Side-chain replacements in a nanobody against a Nonomuraea luciferase family protein

The binder, a nanobody, covers a mostly helical surface of a luciferase family protein from Nonomuraea, where leucines, valines and alanines lie among charged side chains. All structures and outcomes described here come from computation, and none has been measured.

Target sequence: MAVPLSARGGGQTSYVERAKTEFGTWSVLAMTHAPDAVVFTVGDIEILRLIGRDTAHLHLTRPVLERLHEALAVSAHVHLATQEQDGWITLRLDTRADFDLLVALVSLAIKANTDPA

Starting binder: EVQLVESGGGLVQAGGSLRLSCAASGSISSSDLMGWYRQAPGKQRVVVASILAGGFTFYSNSVKGRFTISRDNAKNTVYLQMNSLKPEDTAVYYCWLFDGTSSDYWGQGTQVTVSS

Predicted structure:
């Protein structure tokens, strides 16, 4: 039996909803709605996709991900799933620490996607 | 370009403390990533602690609870407070900076030796 992703009662604001509110205030980001997702872009580049109640897909780029991979893998007490060598990561937003990490990483993703190498 | 200068290493008894500092010079952004790596004799260089823009920190399991990384963005300086030191912490400690896009910078390293 799978453990539910949320153990809280109804009516609680999810960390995805908090992320939508937070990043909606960032003037450098444009927010658009897609089926089952909210998408944030910098310029014309999608960098963040918020899905469901607990999932964020973030475009760190390959150079950034290569440098952060070891740090993210080593003993950080955060919920993180990495998929694919194309510079995207997936985060589960189950705790406040997950949310705080997302905020820090979105700032980095903005820089990575607006300052070409 | 960026230059990194470490200081604060030395010889200390087990259970003691040291504070490492790393000053960055050159074209530096407060959004750059900084951290500390270490290399023990005969081993690969491994991450000790990192600090992201905005102050989010990561620690390896072997140092969590004993070491604290911090940064002063106005001075482009990162610190590593090392408490409850063990002989296993003996290594050359390297300051690291990543510019968030493509370039890494490394200090020359500072030796930390913990005697039992």
């Amino acid at each position: 039996m799978a453990v539910p992703l949320s153990a809280r009662g109804g009516g609680q604001t999810s960390y995805v909803e908090r992320a939508k509110t937070e990043f909606g205030t960032w003037s450098v980001l444009a927010m658009t709605h897609a089926p089952d997702a909210v998408v944030f872009t910098v310029g014309d580049i999608e960098i963040l996709r918020l899905i469901g109640r607990d999932t964020a897909h973030l475009h760190l780029t390959r150079p950034v991900l290569e440098r952060l991979h070891e740090a993210l893998a080593v003993s950080a007490h955060v919920h993180l799933a990495t998929q694919e060598q194309d510079g995207w990561i997936t985060l589960r937003l189950d705790t406040r620490a997950d949310f705080d990490l997302l905020v820090a990483l979105v700032s980095l993703a903005i820089k990575a996607n607006t300052d070409p190498a | 370009e960026v230059q990194l200068v470490e200081s604060g290493g030395g010889l200390v008894q087990a259970g003691g403390s040291l504070r490492l500092s790393c000053a960055a010079s050159g074209s530096i952004s407060s959004s750059d990533l900084m951290g500390w790596y270490r290399q023990a004799p005969g081993k690969q260089r491994v991450v000790v602690a990192s600090i992201l823009a905005g102050g989010f920190t990561f620690y390896s399991n072997s140092v969590k609870g004993r070491f604290t990384i911090s940064r002063d963005n106005a001075k482009n300086t990162v610190y590593l407070q090392m408490n409850s030191l063990k002989p296993e912490d003996t290594a050359v400690y390297y300051c690291w900076l990543f510019d968030g896009t493509s370039s890494d910078y490394w200090g020359q390293g500072t030796q930390v030796t913990v005697s039992s």

Numbering is sequential along each chain, not by an antibody scheme. Each candidate carries replacements in the parent, the best binder so far.

The first candidate combines Leu33His in CDR1 with Phe58Asn in CDR2. The leucine rests on target Leu68 and Leu108, the phenylalanine on target Ala71, Leu72 and Leu101. Following these replacements, the binder is predicted to bind far more weakly. No reliable complex emerges, plausibly because polar groups now face two nonpolar patches.

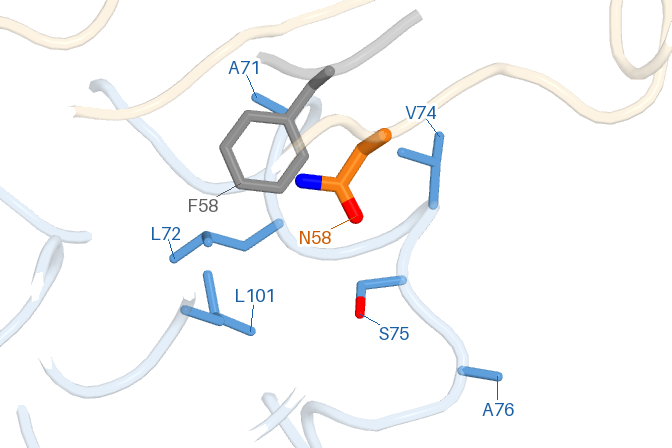
Phe58Asn, with the old side chain gray, the new one orange, and target residues including Ala71, Leu72 and Leu101 blue. Dashes in these pictures mark polar contacts in a single prediction; the text goes by what most predictions agree on, which may be fewer bonds.

Ser31Asn replaces a serine hydrogen-bonded to target Lys111, and Tyr59Leu a tyrosine grazing target Val74 and Ser75. For the binder carrying both, computed association is on par with the parent, which is retained. Asn31 brushes target Ser107 and Leu108, Leu59 makes no lasting contact, and binder Leu52 gains target Leu105. Neither original side chain seems essential.

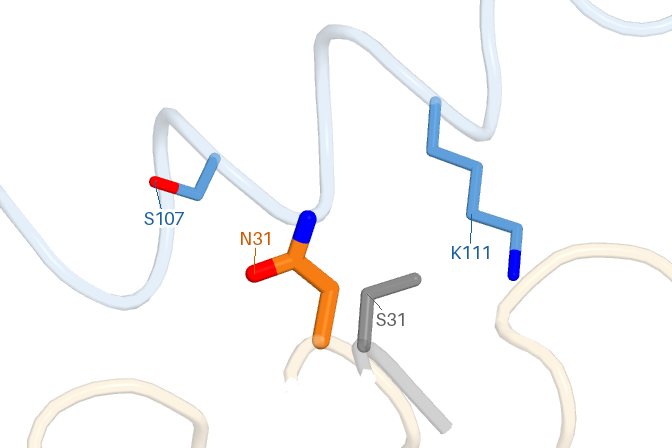
Ser31Asn beside target Ser107 and Lys111.

Gly54Phe, at a CDR2 position without steady contact, accompanies Thr101Val in CDR3, where threonine lies against target Asp115. The pair strengthens predicted binding and is carried forward. Phe54 reaches target Trp26 and Val103, Val101 adds target Ala117, and binder Phe98 gains target Pro63, although binder Ser31 loses its hydrogen bond. Burying more nonpolar surface probably helps, but neither replacement can be credited alone.

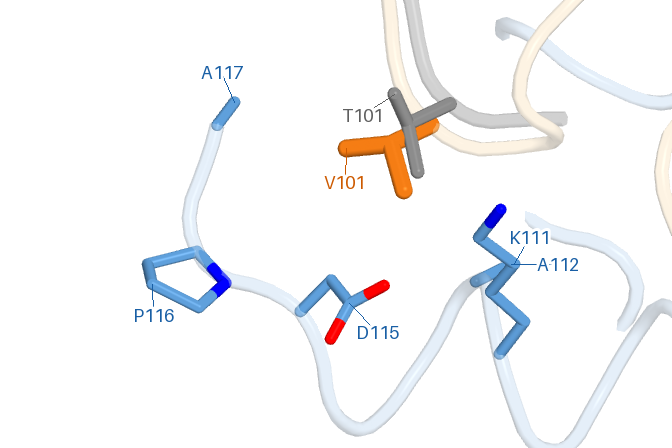
Thr101Val with target Lys111, Asp115 and Ala117.

Phe58Asn is next paired with Gly100Arg. The ring covers target Ala71, Leu72 and Leu101, while the glycine skims target Val64, Leu108 and Ala112. With both replacements, the binder is expected to bind much less tightly. It cannot be placed with confidence, which could reflect the lost ring, a bulky cation in a narrow space, or both.

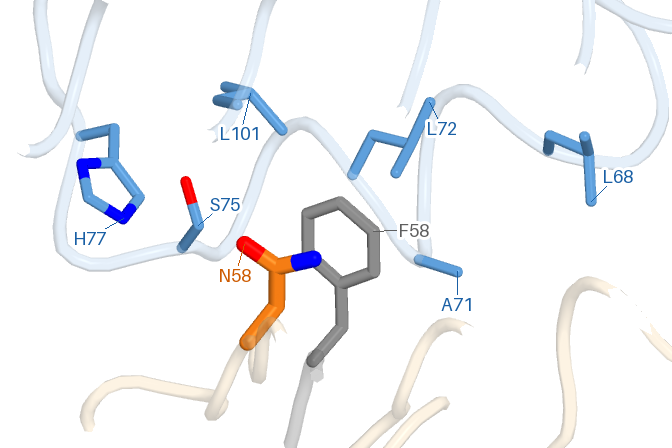
Phe58Asn among target Leu68, Ala71, Leu72 and Leu101.

Phe58Gly removes the same ring, while Asp104Asn neutralizes a binder aspartate salt-bridged to target Arg67. Following these replacements, modelled binding is far weaker. No dependable pose remains to inspect, but giving up nonpolar packing and a charge pair together is a likely cause.

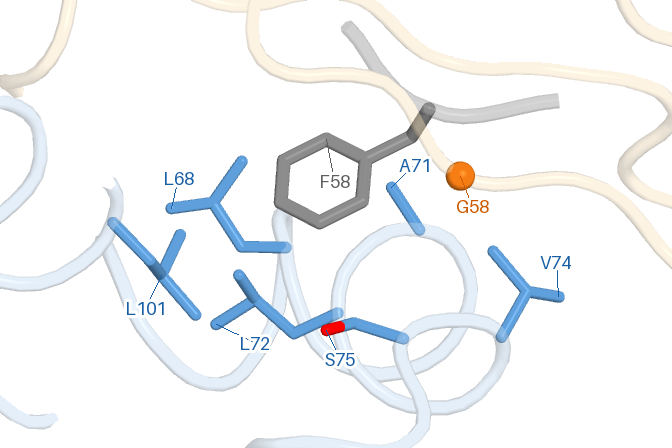
Phe58Gly facing target Ala71, Leu72 and Leu101.

Phe98Lys and Ser102His alter CDR3, where the phenylalanine lies against target Pro63, Val64 and Arg67 and the serine just reaches target Arg67 and Ala117. For this candidate, predicted association is strongly disfavored relative to the parent. Its position is uncertain, though a lysine would plausibly pack poorly here and be repelled by target Arg67.

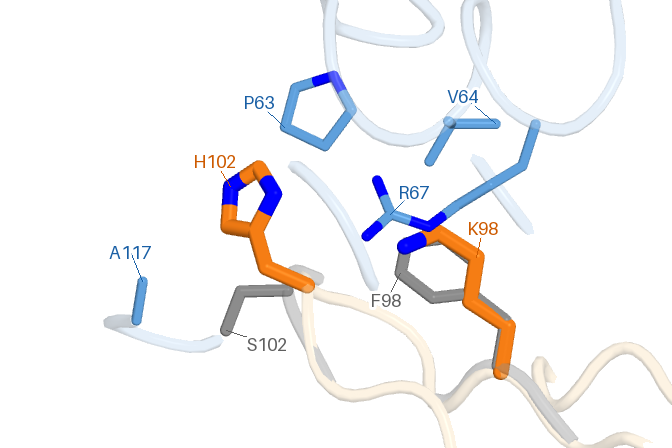
Phe98Lys and Ser102His laid onto the parent's pose, near target Pro63, Val64, Arg67 and Ala117.

Ser31Asp changes a serine that now only grazes target Ser107, Leu108 and Lys111. The replacement leaves predicted binding essentially unchanged and is not kept. Asp31 brushes target Ser107 and forms no salt bridge with the nearby lysine, so its charge apparently goes unused.

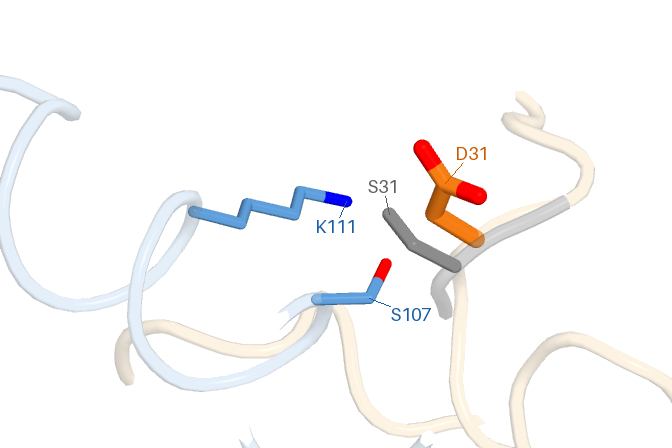
Ser31Asp near target Ser107 and Lys111.

Ser50His enlarges a residue in light contact with target Ala71, and Phe98Tyr adds a hydroxyl to the ring on target Pro63, Val64 and Arg67. With both, the binder is expected to bind about as tightly, and the parent stays. His50 meets target Leu68, while Tyr98 loses target Pro63 but hydrogen-bonds to Arg67. The cost of stripping water from these polar groups may offset their new contacts.

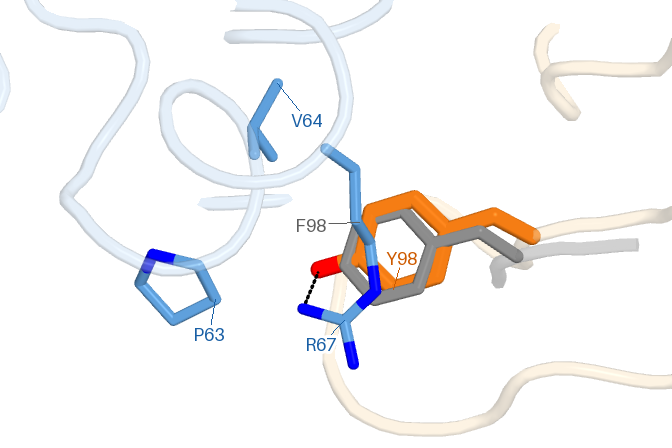
Phe98Tyr against target Pro63, Val64 and Arg67.

Phe56Leu shrinks a side chain resting on target Asp100 and Leu101, and Asp99Leu replaces a residue with a backbone hydrogen bond to target Lys111. Following the two replacements, the binder is predicted to bind far more weakly. No trustworthy arrangement is found. Reduced CDR2 packing or an altered CDR3 shape could be responsible.

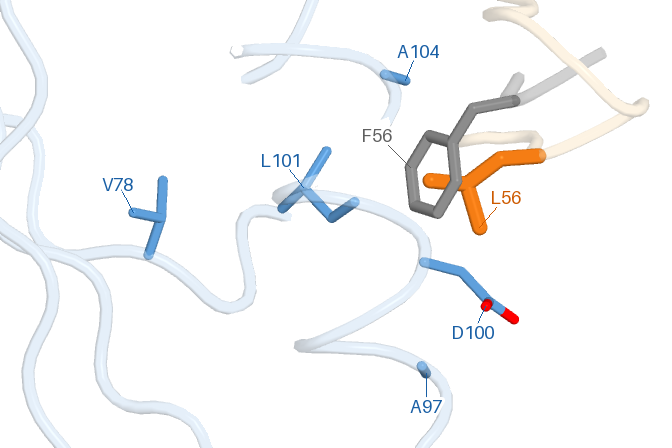
Phe56Leu with target Ala97, Asp100 and Leu101.

Gly100Asn alone adds a side chain where CDR3 passes close to target Val64, Leu108 and Ala112. For this candidate, computed association is disfavored relative to the parent. Asn100 presses against target Leu108 and Lys111, so the added contact brings no net benefit. The loop may need glycine's small size or backbone freedom.

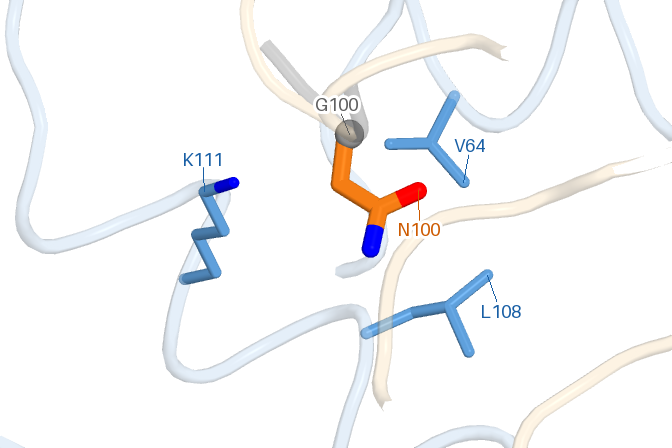
Gly100Asn beside target Val64, Leu108 and Lys111.

Phe58Leu exchanges the ring on target Ala71, Leu72 and Leu101 for a smaller nonpolar group. It strengthens modelled binding, and this candidate becomes the parent. Leu58 keeps only target Ala71, but binder Ser31 regains its bond to target Lys111 and binder Leu33 settles on target Leu108. Less bulk may let the rest of the interface seat better.

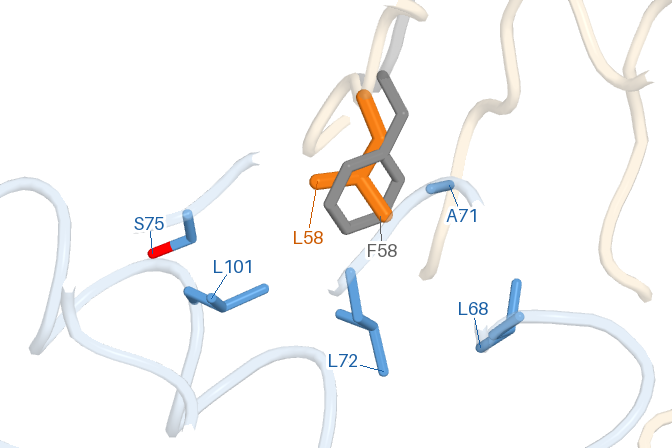
Phe58Leu among target Ala71, Leu72 and Leu101.

Leu58Tyr puts a ring back where leucine touches target Ala71. With it, the binder is expected to bind less tightly. Tyr58 contacts target Glu70 and Ala71, but binder Val47 loses target Glu70, and binder Phe54 loses target Trp26 and Val103. The larger group appears to shift the binder at the expense of packing elsewhere.

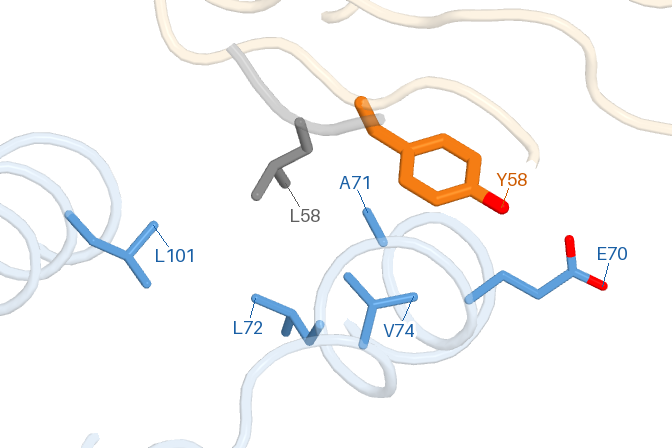
Leu58Tyr near target Glu70, Ala71 and Val74.

Val101Gln and Ser102Tyr replace a valine lying on target Lys111, Asp115 and Ala117 and a serine with a backbone hydrogen bond to target Arg67. Following both, predicted binding is about as strong as before, and neither is kept. Gln101 hydrogen-bonds to the target backbone at Lys111 and Thr114, whereas Tyr102 only skims target Arg67 and Pro116, and binder Ser31 loses its bond. Gains and losses seem to cancel.

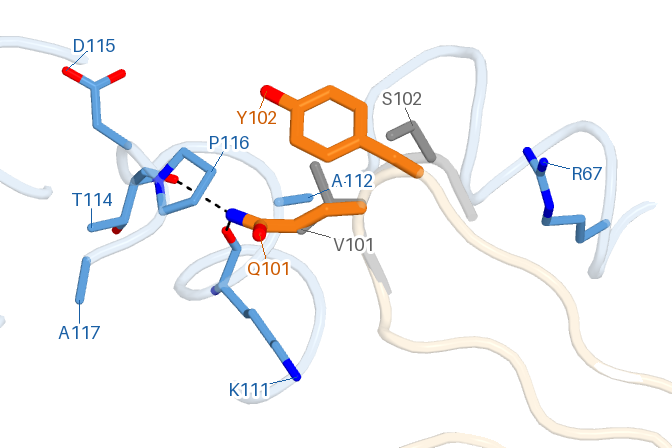
Val101Gln and Ser102Tyr with target Arg67, Lys111, Thr114 and Pro116.

Leu33Pro changes the leucine on target Leu68 and Leu108, and Ser102Asp the serine bonded to target Arg67. For the binder carrying both, predicted association is favored over the parent, which it succeeds. Pro33 retains both leucine contacts, and Asp102 keeps the backbone bond while adding target Pro63. Binder Val47 gains a backbone hydrogen bond to target Glu70, though binder Ser31 loses its own bond. Proline may stiffen CDR1 and aspartate may suit the nearby arginine, but their effects cannot be separated.

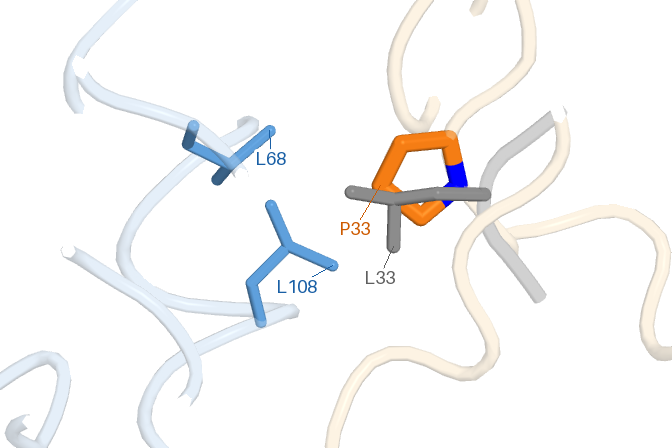
Leu33Pro against target Leu68 and Leu108.

Asp99Val and Asp102Phe remove two aspartates with backbone hydrogen bonds to target Lys111 and Arg67, respectively. Together they weaken computed binding. Val99 has no stable contact, Phe102 merely brushes target Arg67 and Asp115, and binder Trp96 leaves target Arg67. Losing these bonds and charges probably outweighs new packing of binder Val101 on target Val64 and Ala112.

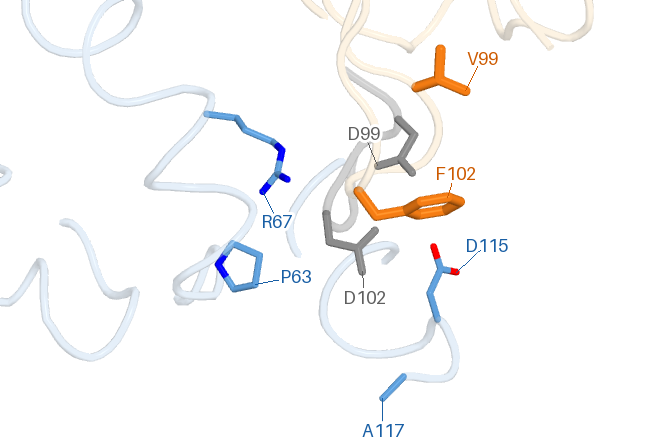
Asp102Phe and Asp99Val near target Pro63, Arg67 and Asp115.

Ala53Gln replaces an alanine on target Ala104, and Gly100Ile the glycine grazing target Val64, Leu108, Lys111 and Ala112. With these, the binder is expected to bind less tightly. Gln53 hydrogen-bonds to target Ser107, and Ile100 presses on the glycine's neighbors. However, binder Asp99 trades its bond to target Lys111 for one to Arg67, and binder Trp96 and Val101 lose packing, suggesting that added bulk displaces CDR3.

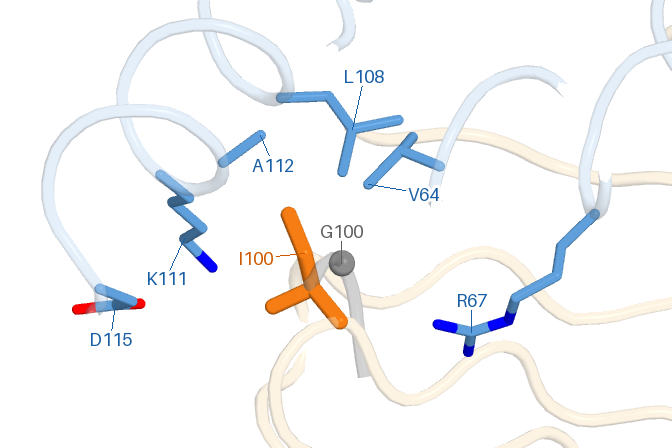
Gly100Ile among target Val64, Leu108, Lys111 and Ala112.

Ala53Ser and Gly100Pro revisit the alanine on target Ala104 and the same lightly touching glycine. Following this pair, modelled binding is weaker. Ser53 keeps target Ala104 and bonds to Ser107, and Pro100 meets target Leu108 and Lys111. Binder Ser29 and Ser31 gain bonds to that lysine, but binder Trp96, Asp99 and Val101 again lose contacts, consistent with a distorted CDR3.

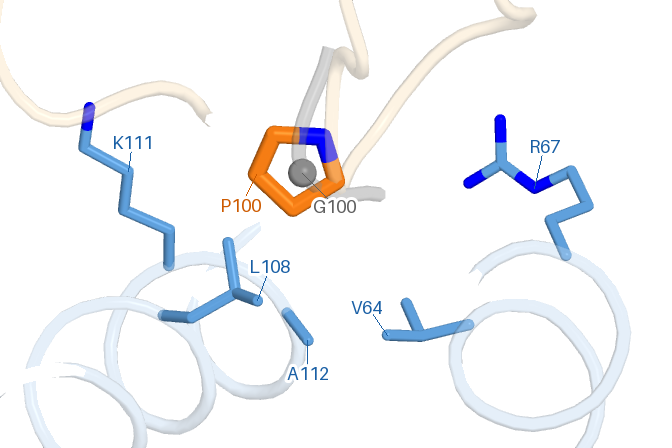
Gly100Pro beside target Val64, Leu108 and Lys111.

Val101Ile lengthens a side chain resting on target Lys111 and Asp115. It leaves predicted binding about the same, and the parent stands. Ile101 retains only the lysine contact, suggesting a tolerant position.

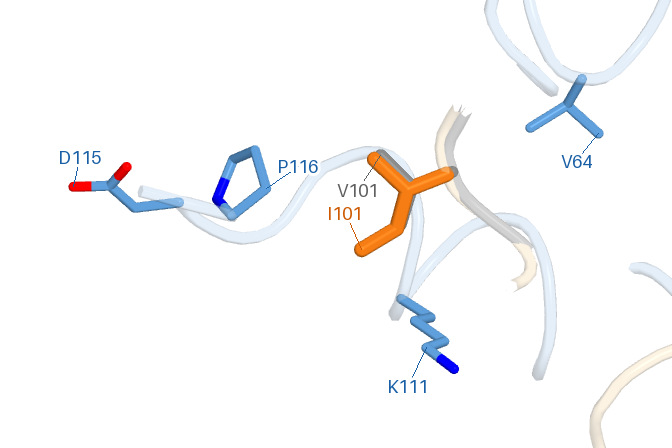
Val101Ile with target Lys111, Asp115 and Pro116.

The best design overall carries Leu33Pro, Gly54Phe, Phe58Leu, Thr101Val and Ser102Asp. It is predicted to bind far more strongly than the starting binder, through a confidently modelled interface.

Final binder: EVQLVESGGGLVQAGGSLRLSCAASGSISSSDPMGWYRQAPGKQRVVVASILAFGFTLYSNSVKGRFTISRDNAKNTVYLQMNSLKPEDTAVYYCWLFDGVDSDYWGQGTQVTVSS

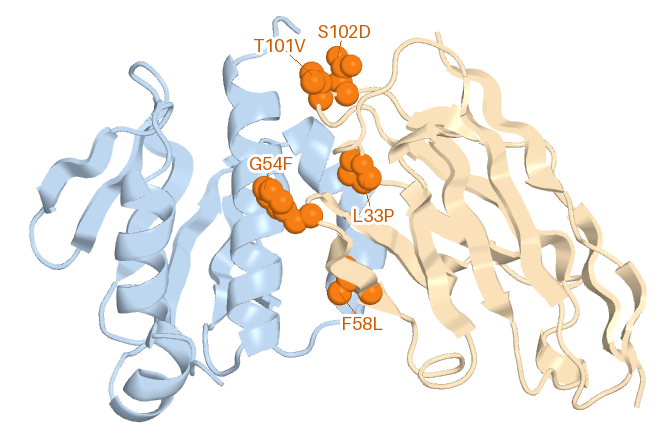
The final complex, with the target pale blue, the binder pale orange and the side chains that differ from the start as orange spheres.

For this target, the predictions favor nonpolar coverage of the helices. Binder Pro33 sits on target Leu68 and Leu108, binder Leu52 and Ala53 on target Ala104, binder Phe54 on target Trp26 and Val103, and binder Phe56 on target Asp100 and Leu101. At binder position 58, finally against target Val74, single replacements favor leucine over both phenylalanine and tyrosine.

The predictions also favor aromatic and acidic partners for the target's basic residues. Binder Trp96, Phe98, Asp102 and Asp104 surround target Arg67, while binder Asp32 forms a salt bridge and binder Asp99 a backbone hydrogen bond with target Lys111. Binder position 100 does best as glycine, whereas 31 and 101 tolerate some variation. On the less direct evidence of paired replacements, the predictions disfavor asparagine or glycine at 58, lysine at 98, and nonpolar residues at 99. New local contacts tend not to pay when they disturb those the binder already makes.